The target was a STAS domain-containing protein from Solirubrobacterales.

Target sequence: MKQPPAVTILTGELDLHASRTLGQRLSEEVGAGVTASDVILDLSAVSFIDSSALGVIVQADQRLGRQGRGLALVAPEGTAAADLVKITHVDRSLRVAATREEAQARLAETTTATATAATATAAANGDTAAPPPTPS

Starting binder sequence: SPERRRARRVVREVRRGIRREPLSPEKRRAALELLDEIAREAPAELIIRLGPRLVGLIIAVVDAQLN

This is the structural model for those sequences.
Amino acid sequence: MKQPPAVTILTGELDLHASRTLGQRLSEEVGAGVTASDVILDLSAVSFIDSSALGVIVQADQRLGRQGRGLALVAPEGTAAADLVKITHVDRSLRVAATREEAQARLAETTTATATAATATAAANGDTAAPPPTPS
Amino acid sequence: SPERRRARRVVREVRRGIRREPLSPEKRRAALELLDEIAREAPAELIIRLGPRLVGLIIAVVDAQLN
């Protein structure tokens, strides 16, 4: 079975200062390399995300993606994070789920499809080979 | 309503802020389109609370979408 995602719980306002700390933590996670797990950022206790924090998260998602690792955000309904995702449509660019369980399932779908289709028949698209992340 | 009026003023200020940013025509168009979506869909209270911070937020989202 796939290694469970590493969960990082974030709280409060993700302002410029918090963005620097988050950036350092995510750089360490990228540095763990291609054998390390996927990443979940739990935003359930976050009250605001500024542009600096969003930029850090997007960069981490891209860097992890180059290693074959995924990033998912947890933004439960009724939270400030979910409201921000909804109005800005950030879920068109990033994997956003309402629960950790959903985030884990969506990350596992990506890995399972890749592993199944890796070699001789890889020309045929698996589910994860074609679809980009979509808002929802 | 007074809140909706304040939110419209914030949207005008944010639009002006986006137009002042050194953006490509494609990014500027996408940012202004996203602002229009926010203006239609978001609660007035949220627009007022975010205020000028919407400029940077919108640009960051557009950068993520176009890259």

All structures and outcomes here were computed rather than measured, with the effect of each change inferred from a model's assessment of the predicted interface.

In the first trial, predicted binding by the A42M/Q65T variant fell far below that of the parent sequence, the best design so far. The binder's Ala42, in a loop, had rested against target Ile87, while Gln65, in its fourth helix, had only grazed target Thr88, His89, Arg92 and Ser93. The variant could not be placed reliably on the target, so neither change could be singled out as the cause.

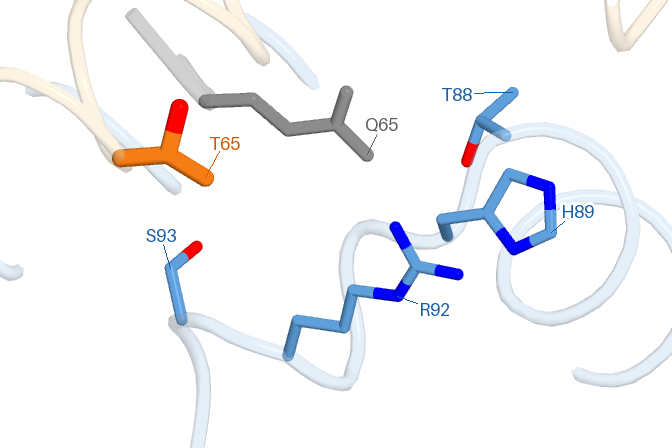
Q65T near target Thr88, His89, Arg92 and Ser93, with the old side chain in gray, the new one in orange and target residues in blue. These views use one predicted model apiece and draw its polar contacts as dashes; the text goes by what most predictions agree on, which may be fewer bonds.

For A60T, the predicted effect was an increase in binding. In the binder's fourth helix, Ala60 had touched target Ser51 and Leu54, whereas threonine touched only Leu54. The gain therefore did not come from reaching more residues; a slightly larger, branched side chain may have fitted the leucine better. A60T was carried forward.

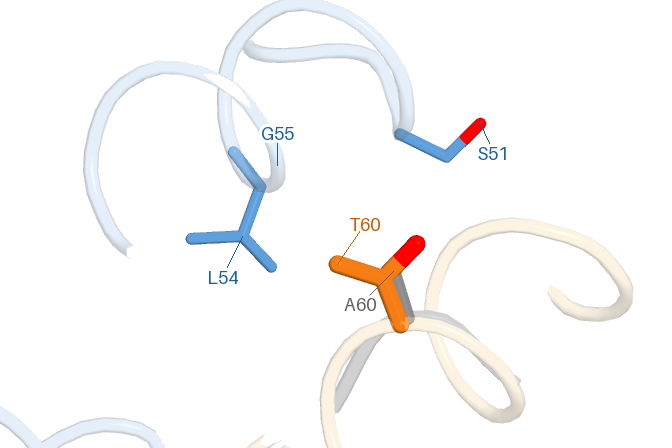
A60T beside target Ser51, Leu54 and Gly55.

After A42P/R53E, the binder was predicted to hold the target about as tightly as the parent sequence did. Proline kept the loop's contact with target Ile87. In the fourth helix, Arg53 had lain against target Phe48, while glutamate instead hydrogen bonded to target Ser52. The whole binder shifted, gaining contacts through Ile38, Arg49 and Leu50 and losing others through Glu41, Thr60 and Val61. These may have cancelled out, and the pair was not kept.

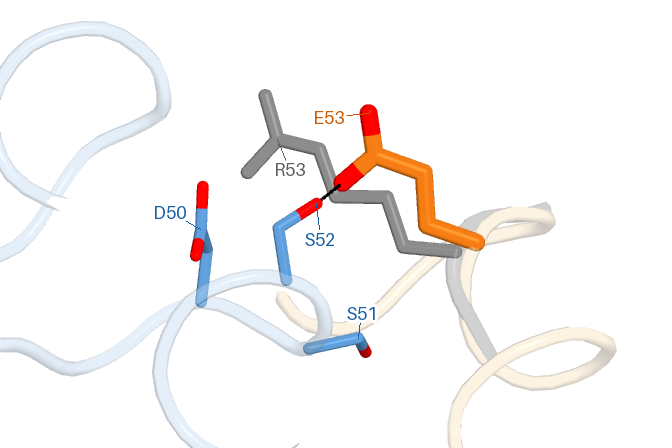
R53E near target Asp50, Ser51 and Ser52, with the old binder laid onto the new pose.

Bearing R53L/L57F, the binder was predicted to bind less strongly. Leucine at binder position 53 still met target Phe48. One helical turn along, Leu57 had touched target Asp50, Ser51 and Leu84, and phenylalanine added target Ile49 and Leu54. This wider reach did not explain the decline, which could have reflected either a poorly fitting ring or the loss of arginine's polar tip.

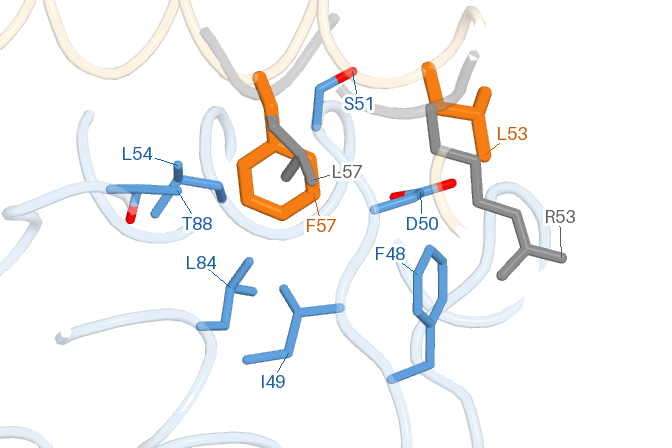
R53L/L57F among target Phe48, Ile49, Asp50, Ser51, Leu54 and Leu84.

Adding L46I was expected to make no difference to binding. Both isomers, in the binder's third helix, leaned on target Ile87, suggesting that this contact tolerated either shape. Elsewhere, binder Val61 lost touch with target Thr88. The parent sequence was retained.

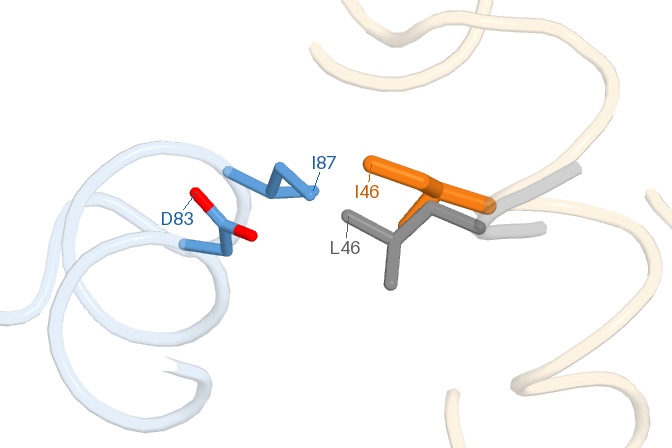
L46I beside target Asp83 and Ile87.

Modelled binding by the R53L/Q65E variant trailed far behind that of the parent sequence. Binder Leu53 again preserved the contact with target Phe48. Glu65 settled against target Arg92, which glutamine had only brushed, but formed no salt bridge. These contacts did not account for so large a loss. Both trials containing R53L had fared badly, although neither tested it alone.

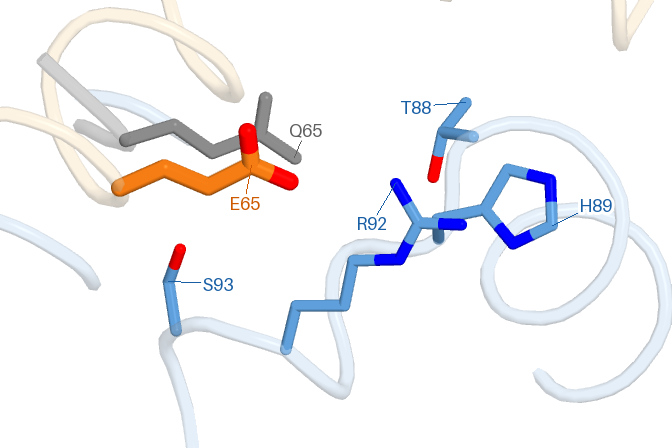
Q65E near target Thr88, His89, Arg92 and Ser93.

For L57K, the computed effect was a large decrease in binding. The binder's Leu57 had sat against target Asp50, Ser51 and Leu84, and with lysine no dependable arrangement of the complex emerged. Burying a charge is costly, and the nearby aspartate apparently could not compensate at a position suited to a hydrocarbon side chain.

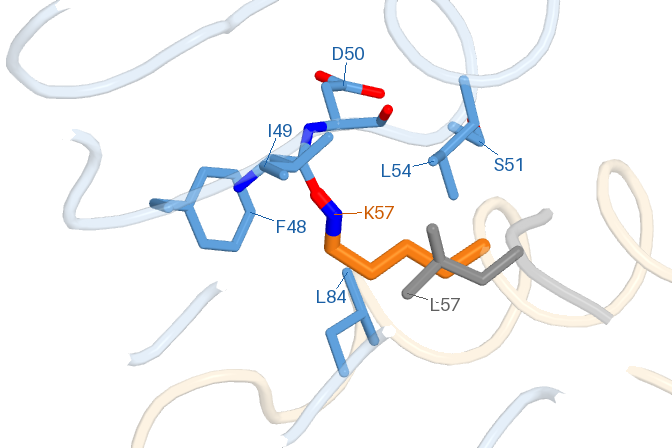
L57K near target Phe48, Asp50, Ser51, Leu54 and Leu84.

After L50F/L57I, the binder was predicted to grip the target much more tightly than the parent sequence did. In its third helix, Leu50 had contacted target Phe48, whereas phenylalanine lay across target Asp83, Leu84 and Ile87. Binder Ile57 kept target Ser51 and Leu84 but left Asp50. Binder Arg49 also gained a salt bridge to target Asp83, and binder Glu37 came to rest on target His89, while binder Leu46 lost target Ile87.

The ring may have covered the target's hydrophobic helix face well, with isoleucine fitting beside it, but their contributions could not be separated. Both changes joined the parent sequence.

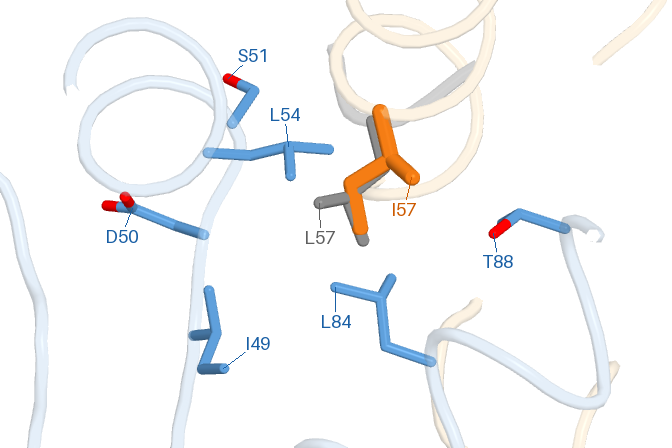
L57I near target Asp50, Ser51, Leu54 and Leu84.

With L34M/E37K in its second helix, the binder was predicted to bind far less strongly. Methionine made fuller contact with target Thr88 than leucine had. However, binder Glu37 had rested on and hydrogen bonded to target His89 while forming a salt bridge with target Arg92. Lysine lost all of this and put a positive charge near the arginine. Binder Thr60 and Val61 also lost contacts. Charge repulsion was a plausible cause, though E37K was not tested alone.

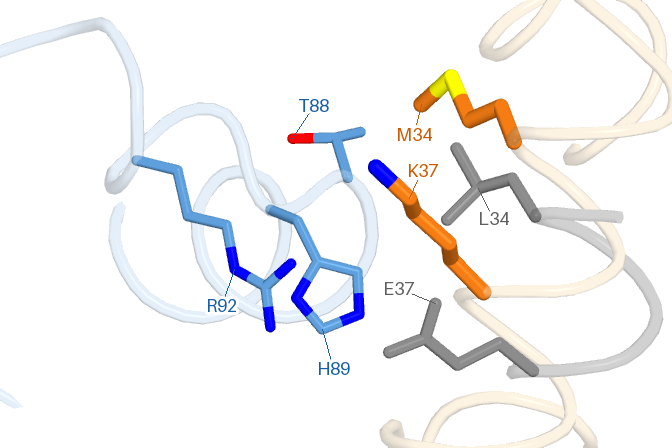
L34M/E37K facing target Thr88, His89 and Arg92.

Introducing E41W was expected to leave binding about the same. Glu41, in the binder's second helix, by now only skimmed target His89, and tryptophan found no lasting partner. Binder Glu37 lost its close fit against His89 without evident cost. Position 41 seemed peripheral, and the change was not kept.

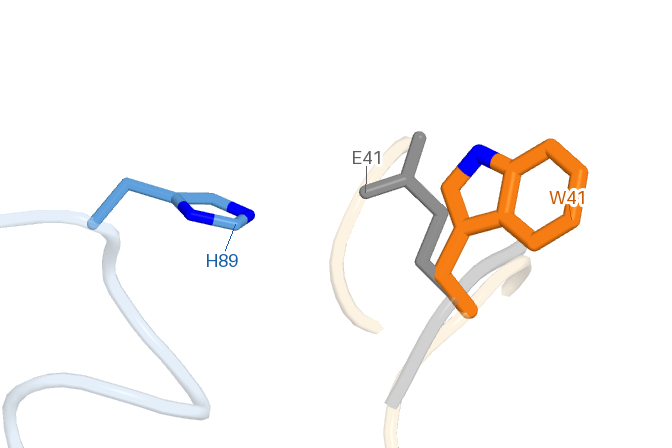
E41W near target His89.

Predicted binding by the I38Y/I57V variant was far weaker than that of the parent sequence. Tyrosine, in the binder's second helix, touched target Ile87 as isoleucine had. The shorter binder Val57 exchanged target Ser51 and Leu84 for Phe48, Asp50 and Thr88. New contacts appeared elsewhere, including a salt bridge from binder Arg53 to target Glu13. The binder may have settled into a poorer fit, but either change could have been responsible.

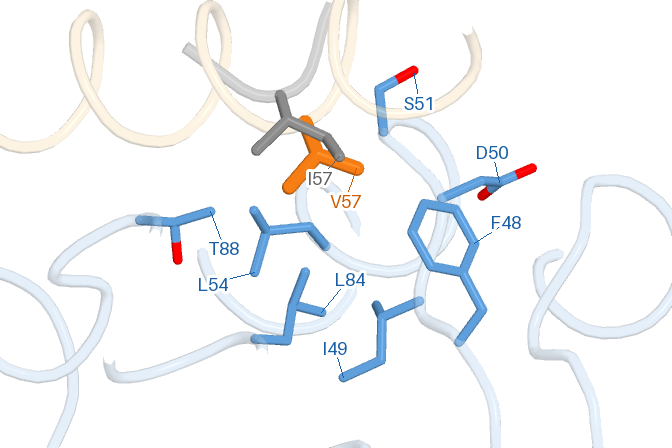
I57V among target Phe48, Asp50, Ser51, Leu84 and Thr88.

For P43L, the model indicated essentially no change in binding. Pro43, in the binder's loop, had been at the very edge of contact with target Lys86, and leucine made no consistent contact. A hydrophobic side chain presumably offered little without a surface to cover, and the parent sequence stood.

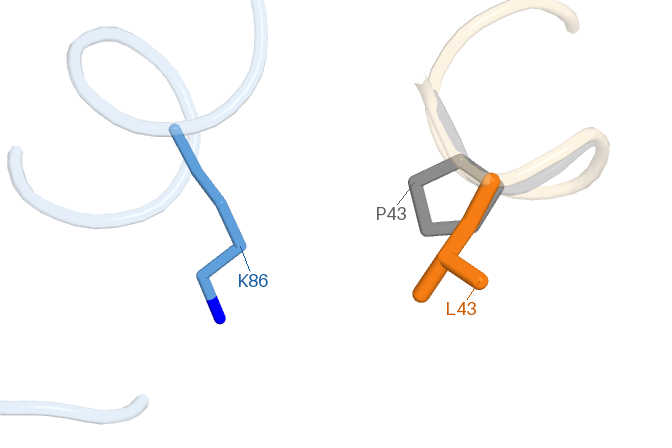
P43L near target Lys86.

After I38M/T60W, the binder was predicted to hold on far more loosely than the parent sequence did. Binder Met38 kept target Ile87 and added Thr88. Where binder Thr60 had touched only target Leu54, tryptophan also reached target Ser51, Val58, Val90 and Ser93. Despite further new contacts elsewhere, binder Glu37 lost all its interactions with target His89 and Arg92. The bulky ring may have displaced this polar anchor, although the methionine could not be ruled out.

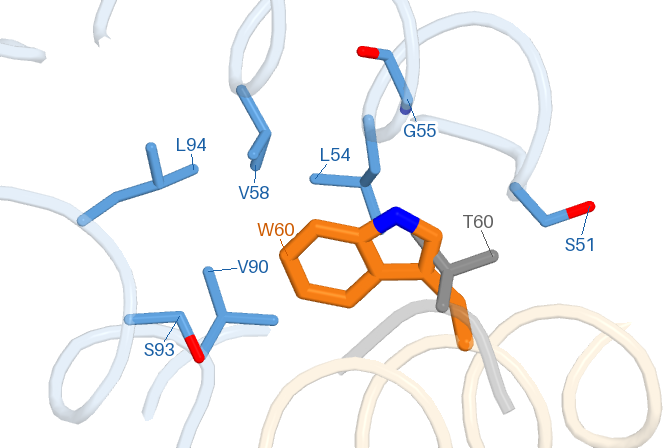
T60W among target Ser51, Leu54, Val58, Val90 and Ser93.

Carrying T60V, the binder was predicted to bind more strongly. Valine resembles threonine in shape but has a methyl group in place of the hydroxyl. Binder Val60 kept target Leu54 and added Ser51 and Gly55. Because glycine has no side chain, it leaves a shallow hollow on a helix, which a compact nonpolar group could plausibly fill without burying a hydroxyl. T60V was carried forward.

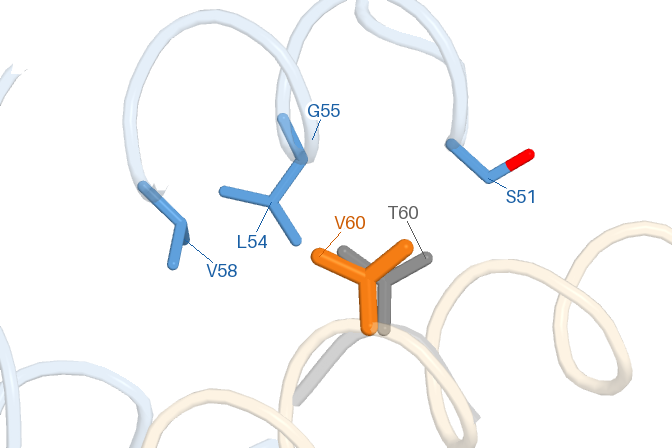
T60V beside target Ser51, Leu54, Gly55 and Val58.

Making the R49K change was expected to leave binding much as it was. Lysine, in the binder's third helix, preserved arginine's salt bridge with target Asp83, so either positive side chain appeared adequate. Arginine remained in the parent sequence.

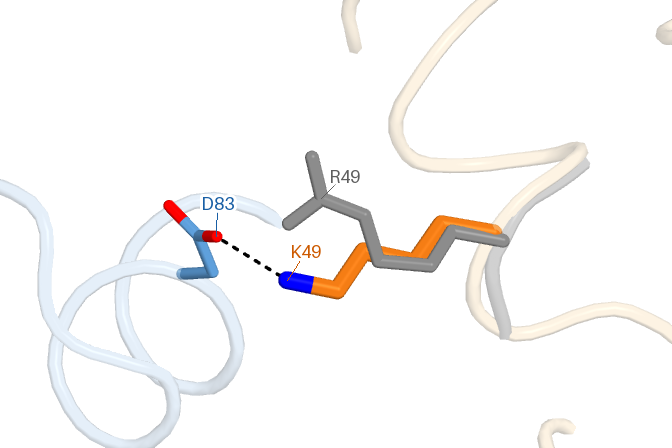
R49K facing target Asp83.

Computed binding by the E37Y variant fell short of that of the parent sequence. Like glutamate, the binder's tyrosine lay against target His89 and hydrogen bonded to it, but it could not form the salt bridge with target Arg92. This single change suggested that the negative charge itself mattered, consistent with the earlier trial containing lysine here.

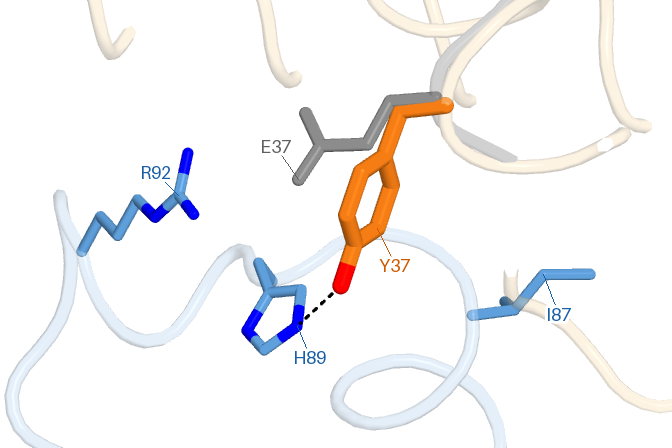
E37Y near target Ile87, His89 and Arg92.

For V60P/V61L, the predicted result was a steep drop in binding. Binder Val60 had met target Ser51, Leu54 and Gly55, and binder Val61 had met target Thr88 and Val90. The model found no trustworthy placement for the variant. Proline lacks the backbone amide hydrogen needed within a helix and may have distorted the fourth helix, though crowding by leucine was also possible.

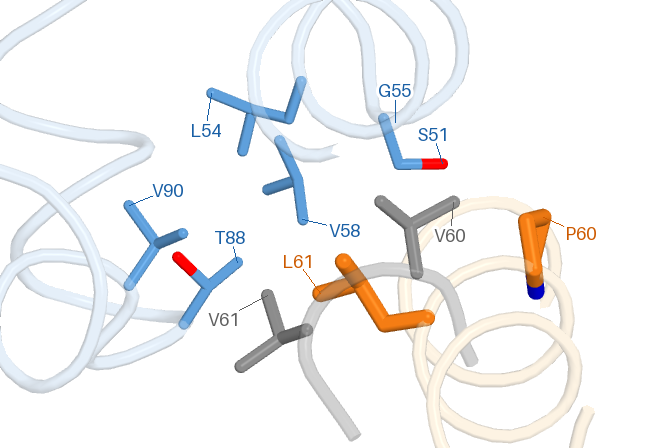
V60P/V61L near target Ser51, Leu54, Gly55, Thr88 and Val90.

After I57V, this time alone, the binder was predicted to hold the target more loosely than the parent sequence did. One carbon shorter, valine gave up target Ser51 and Leu84 and touched Thr88 instead. Binder Phe50 gained target Phe48, but binder Glu37, Val60 and Val61 each lost a contact. Isoleucine's extra length apparently helped seat the whole interface.

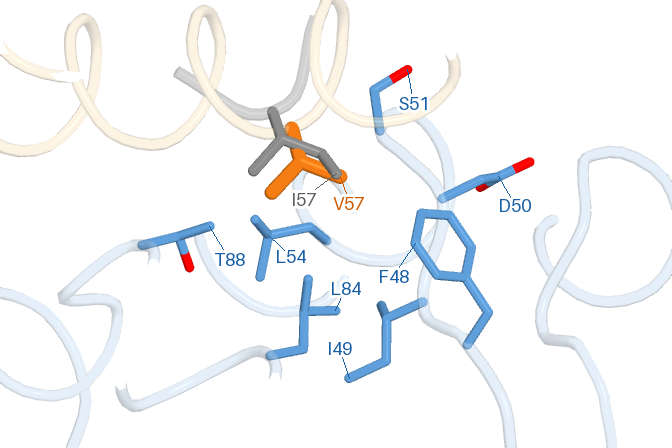
I57V near target Ser51, Leu54, Leu84 and Thr88.

With I47F/I57T, the binder was predicted to bind much less strongly. Ile47, in its third helix, had scarcely reached target Ile87, and phenylalanine made no stable contact. Binder Thr57, like valine, traded target Ser51 and Leu84 for Thr88, and neighboring contacts rearranged. A side chain both short and polar probably suited this site poorly, though I47F may have contributed.

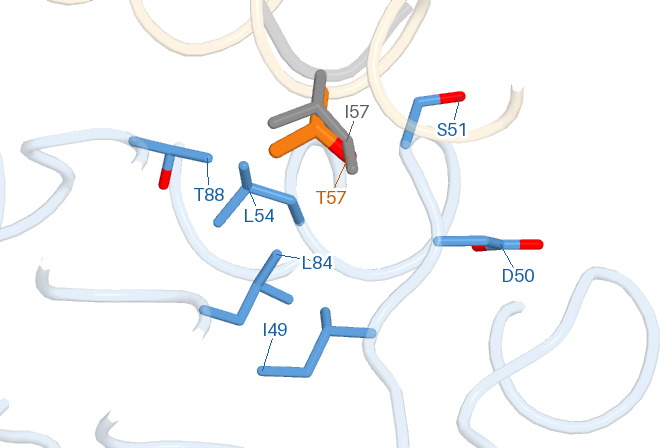
I57T near target Ser51, Leu54, Leu84 and Thr88.

The best design overall carried L50F/L57I/A60V. It had a confidently modelled interface and was predicted to bind far more strongly than the starting binder.

Final binder sequence: SPERRRARRVVREVRRGIRREPLSPEKRRAALELLDEIAREAPAELIIRFGPRLVGIIIVVVDAQLN

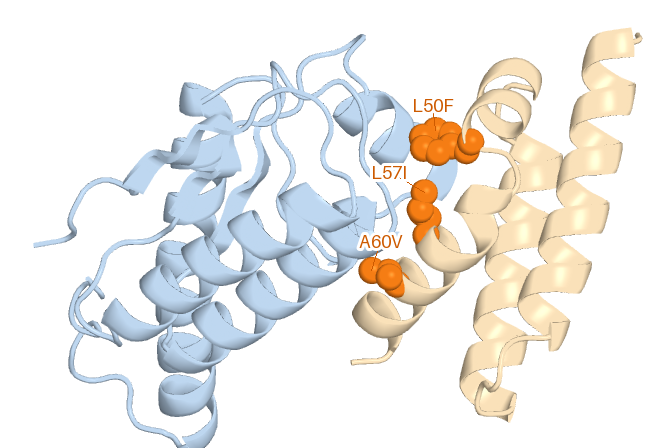
The final complex, with the target in pale blue, the binder in pale orange and the side chains that differ from the start as orange spheres.

The predictions favored a closely fitted hydrophobic core. Binder Phe50 covered target Asp83, Leu84 and Ile87, while binder Ile57 met target Ser51 and Leu84, the two having been gained as a pair. At binder position 60, facing target Ser51, Leu54 and Gly55, valine was preferred to threonine and threonine to alanine. Binder Ile38, Ala42 and Leu54 surrounded target Ile87, binder Val61 met target Thr88 and Val90, and binder Ala64 met target Val58.

Around this core, the predictions favored glutamate at binder position 37 for target His89 and Arg92, and accepted arginine or lysine at binder position 49 for target Asp83. Binder Arg53 lay against target Phe48 and hydrogen bonded to the backbone of target Ile49, while binder Asn67 hydrogen bonded to target Gln62.

They argued against a shorter or charged side chain at binder position 57 and against removing the negative charge at 37. Tryptophan or proline at 60 and leucine at 53 also looked unfavorable, though only in paired changes. Hydrophobic replacements at the peripheral positions 41 and 43 brought no predicted benefit, and touching more target residues was no guarantee of a better predicted fit.